# Substitutions in a minibinder against a Holdemanella HNH endonuclease

The target was an HNH endonuclease from Holdemanella, possibly a single domain of the protein.

Target sequence: MYKSKRSQATDIDLKTRKLVKERDQMCIFCGSTYRIELAHTILSRNNGGLGCEKNLVCACQRCHRIMDSESPKGKKLREIAIKYLERIYGNIDESEVKYNAKSK

Starting binder, 82 residues: MGNIAKVIKRVEKELGRDDVPPETRKKLKKYARQLKKIEEEIKKGEASEDEEWFERAERLNKVQSGIVKEFRKIRRARRRRQ

The two are predicted to dock like this:
Amino acid sequence: MYKSKRSQATDIDLKTRKLVKERDQMCIFCGSTYRIELAHTILSRNNGGLGCEKNLVCACQRCHRIMDSESPKGKKLREIAIKYLERIYGNIDESEVKYNAKSK
Amino acid sequence: MGNIAKVIKRVEKELGRDDVPPETRKKLKKYARQLKKIEEEIKKGEASEDEEWFERAERLNKVQSGIVKEFRKIRRARRRRQ
């Protein structure tokens, strides 16, 4: 299956999956290990968010669906996840985690 | 890799080592106690109100990020001893 340059940059490779899973160890919201997914956090995949550790958190399927929803609950979870990454890495500028076609 | 209980066990394993910096040791002891309280709250059942659930999620989130930061410090210190 073909992937565009953008899809390759925003998808999550195996190395990054292992790093993020080892870092977080569980769903960062509820502590579950059931059906863990890696959630684009600072910048969504649809908005060009890179599949990199500074843009990803572990979330169980239930929490990930809420996080990605257009709801007040989803907005709160996203804010919690952004703060989580910022506590670990310091301020994360959007440009650090955004796919940029011009940068080649 | 684990759930809250496994994270607690991993923290306690690190606390059993002699090469953990004193400030990191102090923080990890505090975080382990906080995780045990959160685990007990979860075992009692889900919070009946959304606000209580979010408050617990935020507490867990803060503690876990703290643990991640301290583990990164430990790994950095161990690399320097090589």

The site on the target combined a loop, running from Q25 to T33, with helical residues including R23, D24, C63 and a stretch from K73 to Y89. It offered nonpolar side chains (M26, I28, F29, L77, I80, Y84, I88) alongside basic ones (K73, K76, K83, R87). The binder faced it with helix 3, the N-terminal loop and helix 1.

All structures and binding effects described here came from calculation, not experiment. Each round made substitutions in the running best and was compared with it.

## Round 1: I4P and S48D

Binder I4, in the N-terminal loop, packed against target M26 and G31, while loop residue S48 had no lasting contact. With I4P and S48D, predicted affinity increased, and this variant became the running best. P4 only grazed the same residues, D48 stayed off the target, and binder K6 gained packing on target T33. Proline may have stiffened the approach to helix 1, but neither substitution was tested alone.

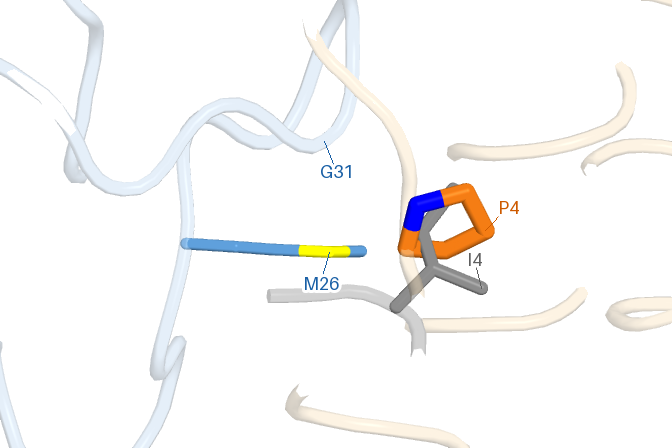
I4P beside target M26 and G31, with the old side chain gray, the new one orange and target residues blue. These views use one predicted model apiece and draw its polar contacts as dashes; the discussion ignores those that don't recur across predictions.

## Round 2: N3T and R10Q

Binder N3 lightly brushed target C30, G31 and S32, and R10 in helix 1 did the same to E22 and Q25. N3T with R10Q left predicted affinity essentially unchanged, and the running best stood. T3 and Q10 remained marginal, suggesting that neither original side chain contributed much. A new salt bridge from binder E49 to target R62 brought no net benefit.

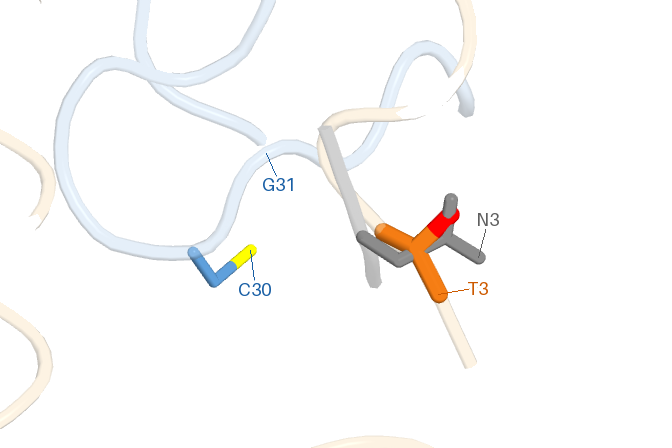
N3T with target C30 and G31.

## Round 3: L60A

L60A shortened a helix 3 leucine that rested on target M26 and C30. Predicted affinity decreased sharply. A60 made no stable contact, so the leucine had probably supplied important hydrophobic burial against the target loop, beyond the reach of a methyl group.

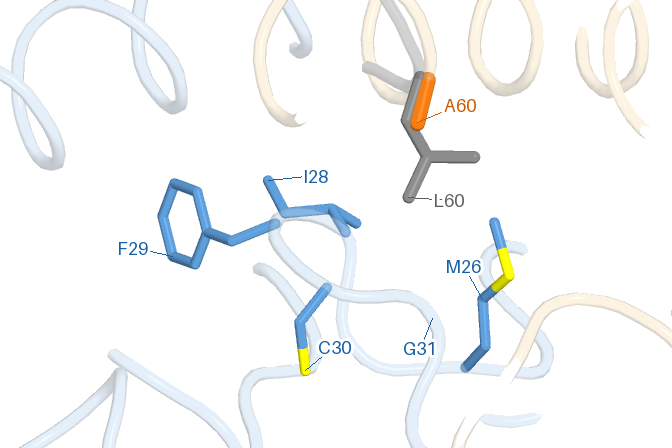
L60A with target M26, I28, F29, C30 and G31.

## Round 4: L60M and Q64R

L60M altered the same contact with target M26 and C30. Q64R replaced a helix 3 glutamine that hydrogen-bonded to the backbone of target D24 and packed on M26 and Y84. The pair caused a large decrease in predicted affinity.

Both new residues kept the old contacts, with M60 also reaching target G31 and R64 bonding to the R23 backbone. Binder N61, however, lost its hydrogen bond to target R87. The longer side chains may have disturbed a close fit, though their effects could not be separated.

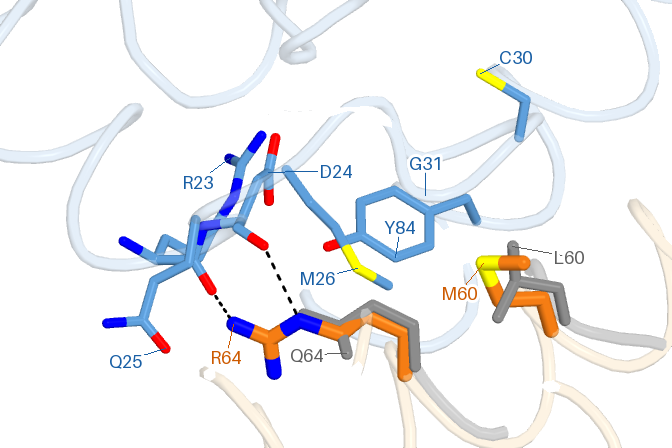
Q64R and L60M with target R23, D24, M26, C30, G31 and Y84.

## Round 5: G2Y

Binder G2, in the N-terminal loop, lay at the fringe of target C30, G31 and S32. G2Y decreased predicted affinity. Y2 packed on G31 and S32 and binder M1 gained backbone hydrogen bonds to the target loop, while K6 left target T33. Glycine's flexibility may have mattered, but the contacts gave no clear explanation.

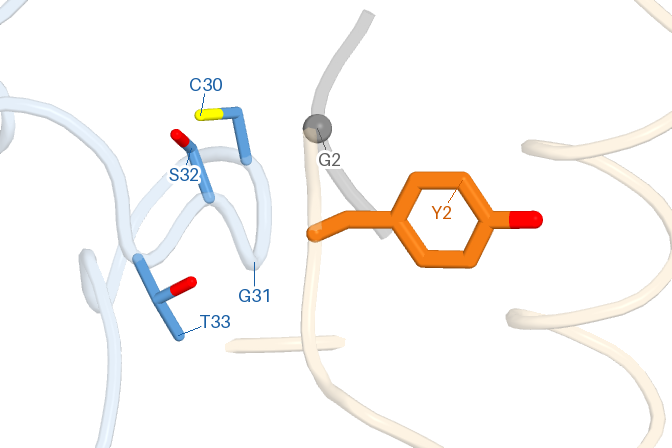
G2Y with target C30, G31, S32 and T33.

## Round 6: N61T

Binder N61, in helix 3, packed on target I80 and Y84 and hydrogen-bonded to R87. Predicted affinity increased with N61T, which was carried into the running best.

T61 gave up the hydrogen bond but added packing on target I28. Elsewhere, binder K6 bonded to the backbone of target Q25, and binder E58 formed a salt bridge with target K83. Threonine's compact, methyl-bearing side chain probably suited this largely nonpolar patch better than an amide did.

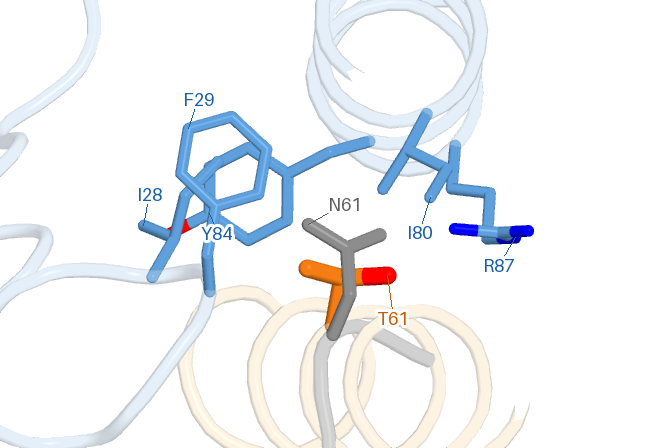
N61T with target I28, F29, I80, Y84 and R87.

## Round 7: S65M

S65M replaced a helix 3 serine nestled against target Y84, R87 and I88. A large decrease in predicted affinity followed. M65 touched Y84 and R87 but not I88, and binder K6 and E58 lost contact with target Q25 and I80, respectively. The space probably accommodated only a small side chain.

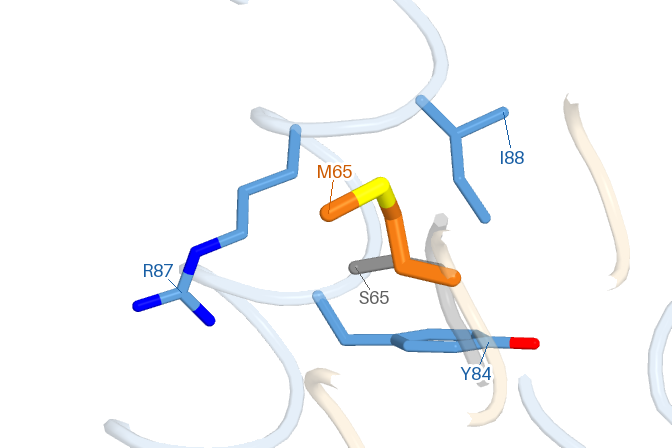
S65M with target Y84, R87 and I88.

## Round 8: R10A and A57D

R10A removed a glancing contact with target Q25, and A57D changed a helix 3 alanine packed on target F29. Predicted affinity decreased steeply, and the binder could not be placed reliably. Since position 10 had tolerated glutamine, the likelier cause was a carboxylate forced against a hydrophobic surface, although A57D was not tested alone.

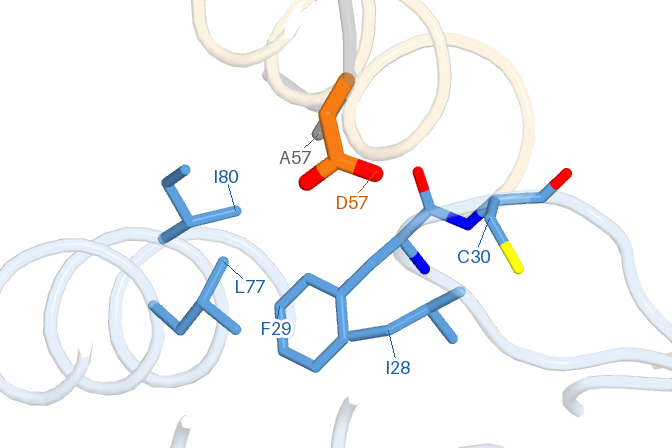
A57D near target I28, F29, L77 and I80, with the variant overlaid on the earlier design's pose.

## Round 9: V7W and F54Q

Binder V7, in helix 1, packed on target Q25 and M26, and F54, in helix 3, lay across K73, K76 and L77. Together, V7W and F54Q decreased predicted affinity. W7 kept its partners and added a hydrogen bond to the backbone of target D24, whereas Q54 retained only K76. Losing the aromatic cover over the leucine and lysine stems may have outweighed any gain, but tryptophan's bulk could also have contributed.

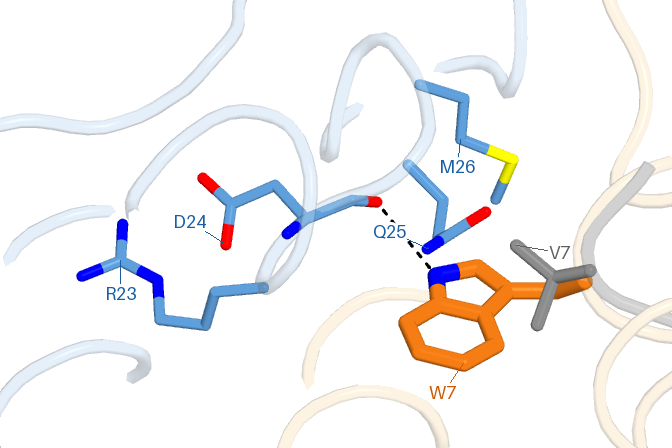
V7W with target R23, D24, Q25 and M26.

## Round 10: L60R

L60R put a charge in place of the leucine on target M26 and C30. Predicted affinity decreased. R60 retained that packing, reached G31 and hydrogen-bonded to the F29 and C30 backbone, but binder N3 and K6 lost their hydrogen bonds to the target loop. Arginine's long stem probably replaced some of the burial that alanine could not, while unsettling the binder's N-terminal contacts.

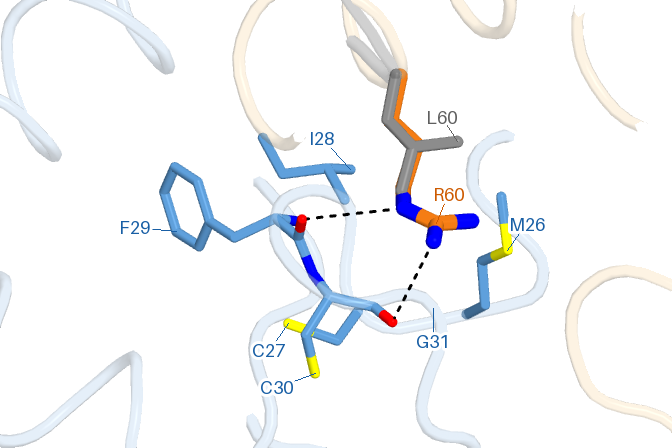
L60R with target M26, F29, C30 and G31.

## Round 11: K62Q

Binder K62, in helix 3, packed on target R87, bringing like charges close together. After K62Q, predicted affinity was about the same, and the substitution was not kept. Q62 still touched R87, while binder K69 lost its packing there. Any repulsion was apparently minor, or its relief was offset.

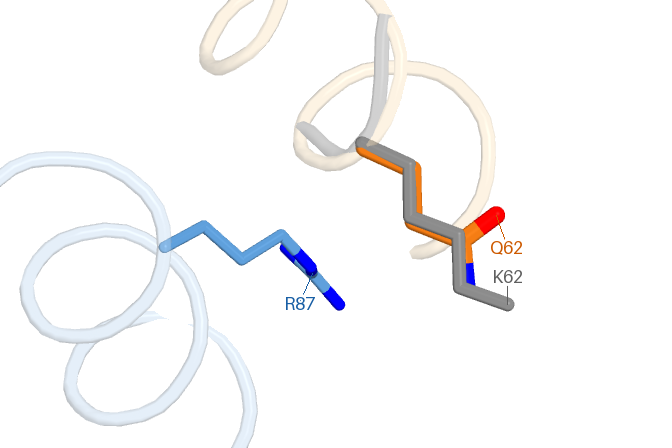
K62Q with target R87.

## Round 12: E58V and T61D

In helix 3, E58 packed on target I80 and formed a salt bridge with K83, while T61 sat against I28, I80 and Y84. E58V with T61D decreased predicted affinity substantially.

The binder shifted position. V58 touched target K76, and D61 formed salt bridges with K83 and R87 but left I28 and Y84. The new ion pairs apparently did not make up for the lost packing and displaced pose, though neither substitution could be singled out.

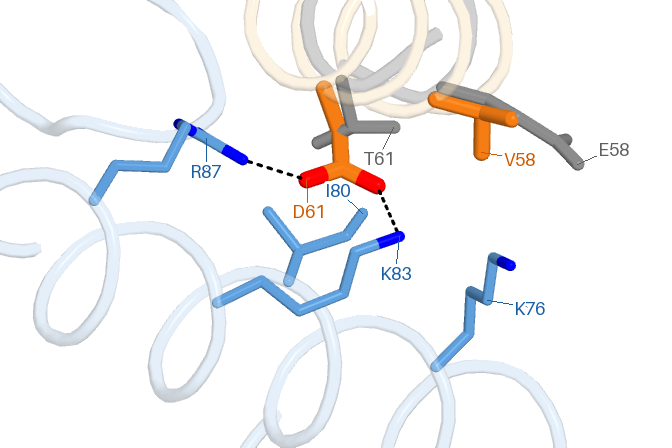
T61D and E58V with target K76, I80, K83 and R87, with the old binder overlaid on the new pose.

## Round 13: Q64E

Q64E exchanged an amide for a carboxylate at the residue that bonded to the backbone of target D24 and packed on M26 and Y84. The decrease in predicted affinity was large. E64 held no persistent contact despite its similar size. Glutamate cannot donate a hydrogen bond to a backbone carbonyl, and its charge was probably unwelcome beside D24 and the nonpolar residues.

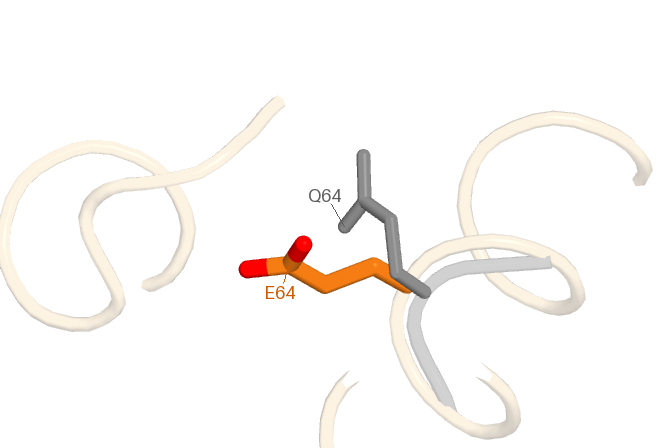
Q64E, with the old binder overlaid on the new pose and no target residue near enough to be drawn.

## Round 14: A57I and Q64Y

A57I enlarged the alanine on target F29, and Q64Y replaced the glutamine against D24, M26 and Y84. Predicted affinity decreased greatly. I57 additionally reached target L77 and I80, and Y64 preserved the backbone hydrogen bond and packing. However, binder W53 lost target C63, and binder K6 lost target Q25. Extra bulk at either position may have pushed other parts of the interface out of place.

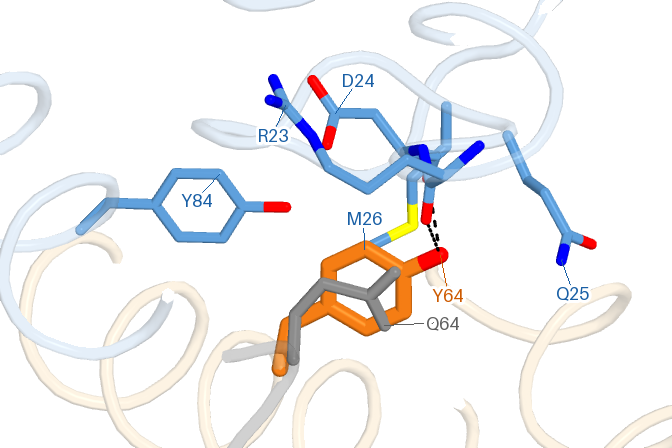
Q64Y with target R23, D24, Q25, M26 and Y84.

## Round 15: Q64L and V68D

Binder Q64 bonded to the backbone of target D24, and V68, one helical turn along, packed on target R23 and I88. Q64L and V68D produced a sharp decrease in predicted affinity, with no dependable bound arrangement. Leucine lacked a hydrogen-bonding group, and aspartate brought charge to a nonpolar contact. Either could have been responsible.

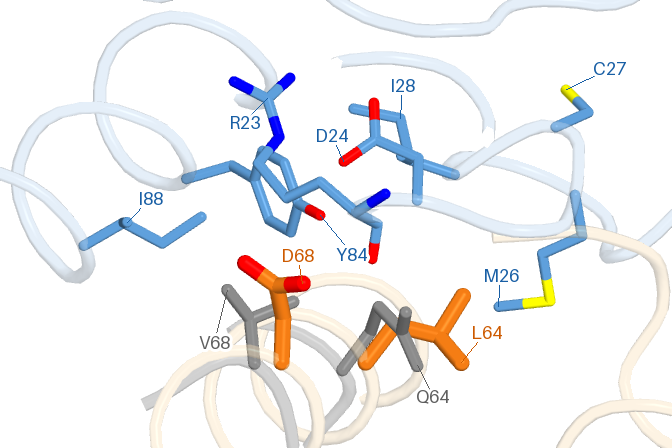
Q64L and V68D near target R23, D24, M26, Y84 and I88, with the variant overlaid on the earlier design's pose.

## Round 16: P4R and R72Y

Binder P4 skimmed target M26 and G31, and R72, in helix 3, hydrogen-bonded to the backbone of target I88. Predicted affinity decreased with P4R and R72Y. R4 bonded to the backbone of target C30 and G31, but binder N3 changed partners and K6 left target Q25. Y72 packed on I88 without the hydrogen bond. The rearranged N-terminus, the lost bond or both may have accounted for the result.

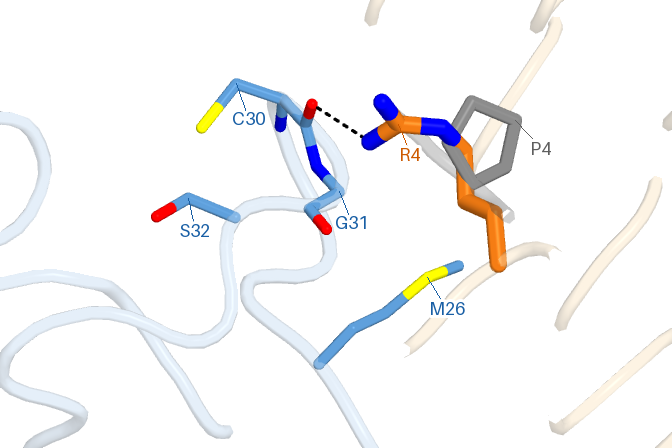
P4R with target M26, C30, G31 and S32.

## Round 17: W53V and T61Q

W53V shrank a helix 3 tryptophan lying on target C63 and L77, while T61Q lengthened the threonine against I28, I80 and Y84. Predicted affinity decreased by a wide margin, and the modelled placement became uncertain. Valine presumably covered far less surface, and glutamine may have been too long and polar for its patch, but the two effects were not separable.

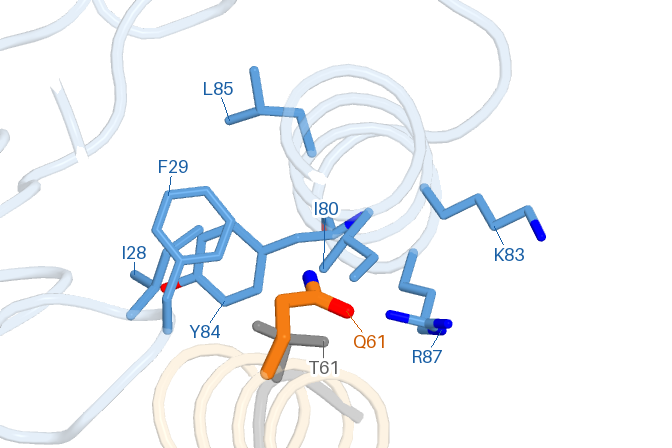
T61Q near target I28, F29, I80, Y84 and R87, with the variant overlaid on the earlier design's pose.

## Round 18: E58F and S65N

E58F replaced the glutamate that contacted target I80 and K83, and S65N replaced the serine against Y84, R87 and I88. Again predicted affinity decreased sharply, and no trustworthy complex emerged. Phenylalanine could not form the salt bridge, and asparagine may have crowded position 65, as methionine seemed to. Neither was isolated as the cause.

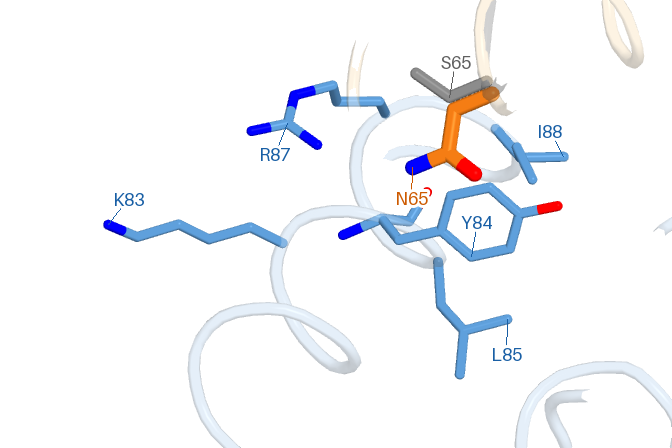
S65N near target K83, Y84, R87 and I88, with the variant overlaid on the earlier design's pose.

## The design with I4P, S48D and N61T

The best design overall came from round 6. It carried I4P, S48D and N61T, had higher predicted affinity than the starting binder, and formed a confidently modelled interface.

Final sequence: MGNPAKVIKRVEKELGRDDVPPETRKKLKKYARQLKKIEEEIKKGEADEDEEWFERAERLTKVQSGIVKEFRKIRRARRRRQ

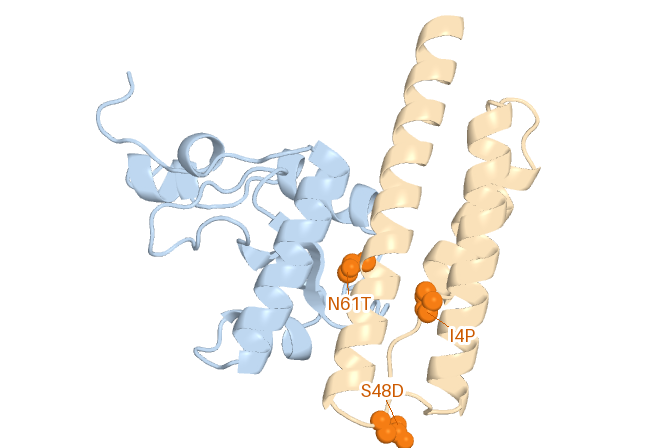
The whole final complex, with the target pale blue, the binder pale orange and side chains that differ from the start shown as orange spheres.

## What the predictions favored against this target

Helix 3 carried most of the interface, and single substitutions gave the clearest guidance. The predictions favored leucine at binder position 60 against target M26 and C30, and compact threonine at 61 against I28, I80 and Y84. They favored a neutral hydrogen-bond donor, glutamine, at 64 beside the D24 backbone, and small serine at 65 against Y84, R87 and I88.

Paired substitutions gave less certain support for keeping the binder's aromatic W53 and F54 over target L77, small A57 on F29, acidic E58 beside K83, nonpolar V68 on I88, and R72 bonded to the I88 backbone. At the binder's N-terminus, the predictions favored keeping G2 and the P4 introduced with D48. Positions 3, 10 and 62 tolerated the polar replacements tried.

The changes to avoid were shortening L60, enlarging the closely fitted residues and placing acids at binder positions 57, 61, 64 or 68, although only the acid at 64 was tested alone. Despite the target's many basic residues, the predictions favored a close, largely nonpolar fit with well-placed backbone hydrogen bonds, and extra contacts often accompanied lower predicted affinity.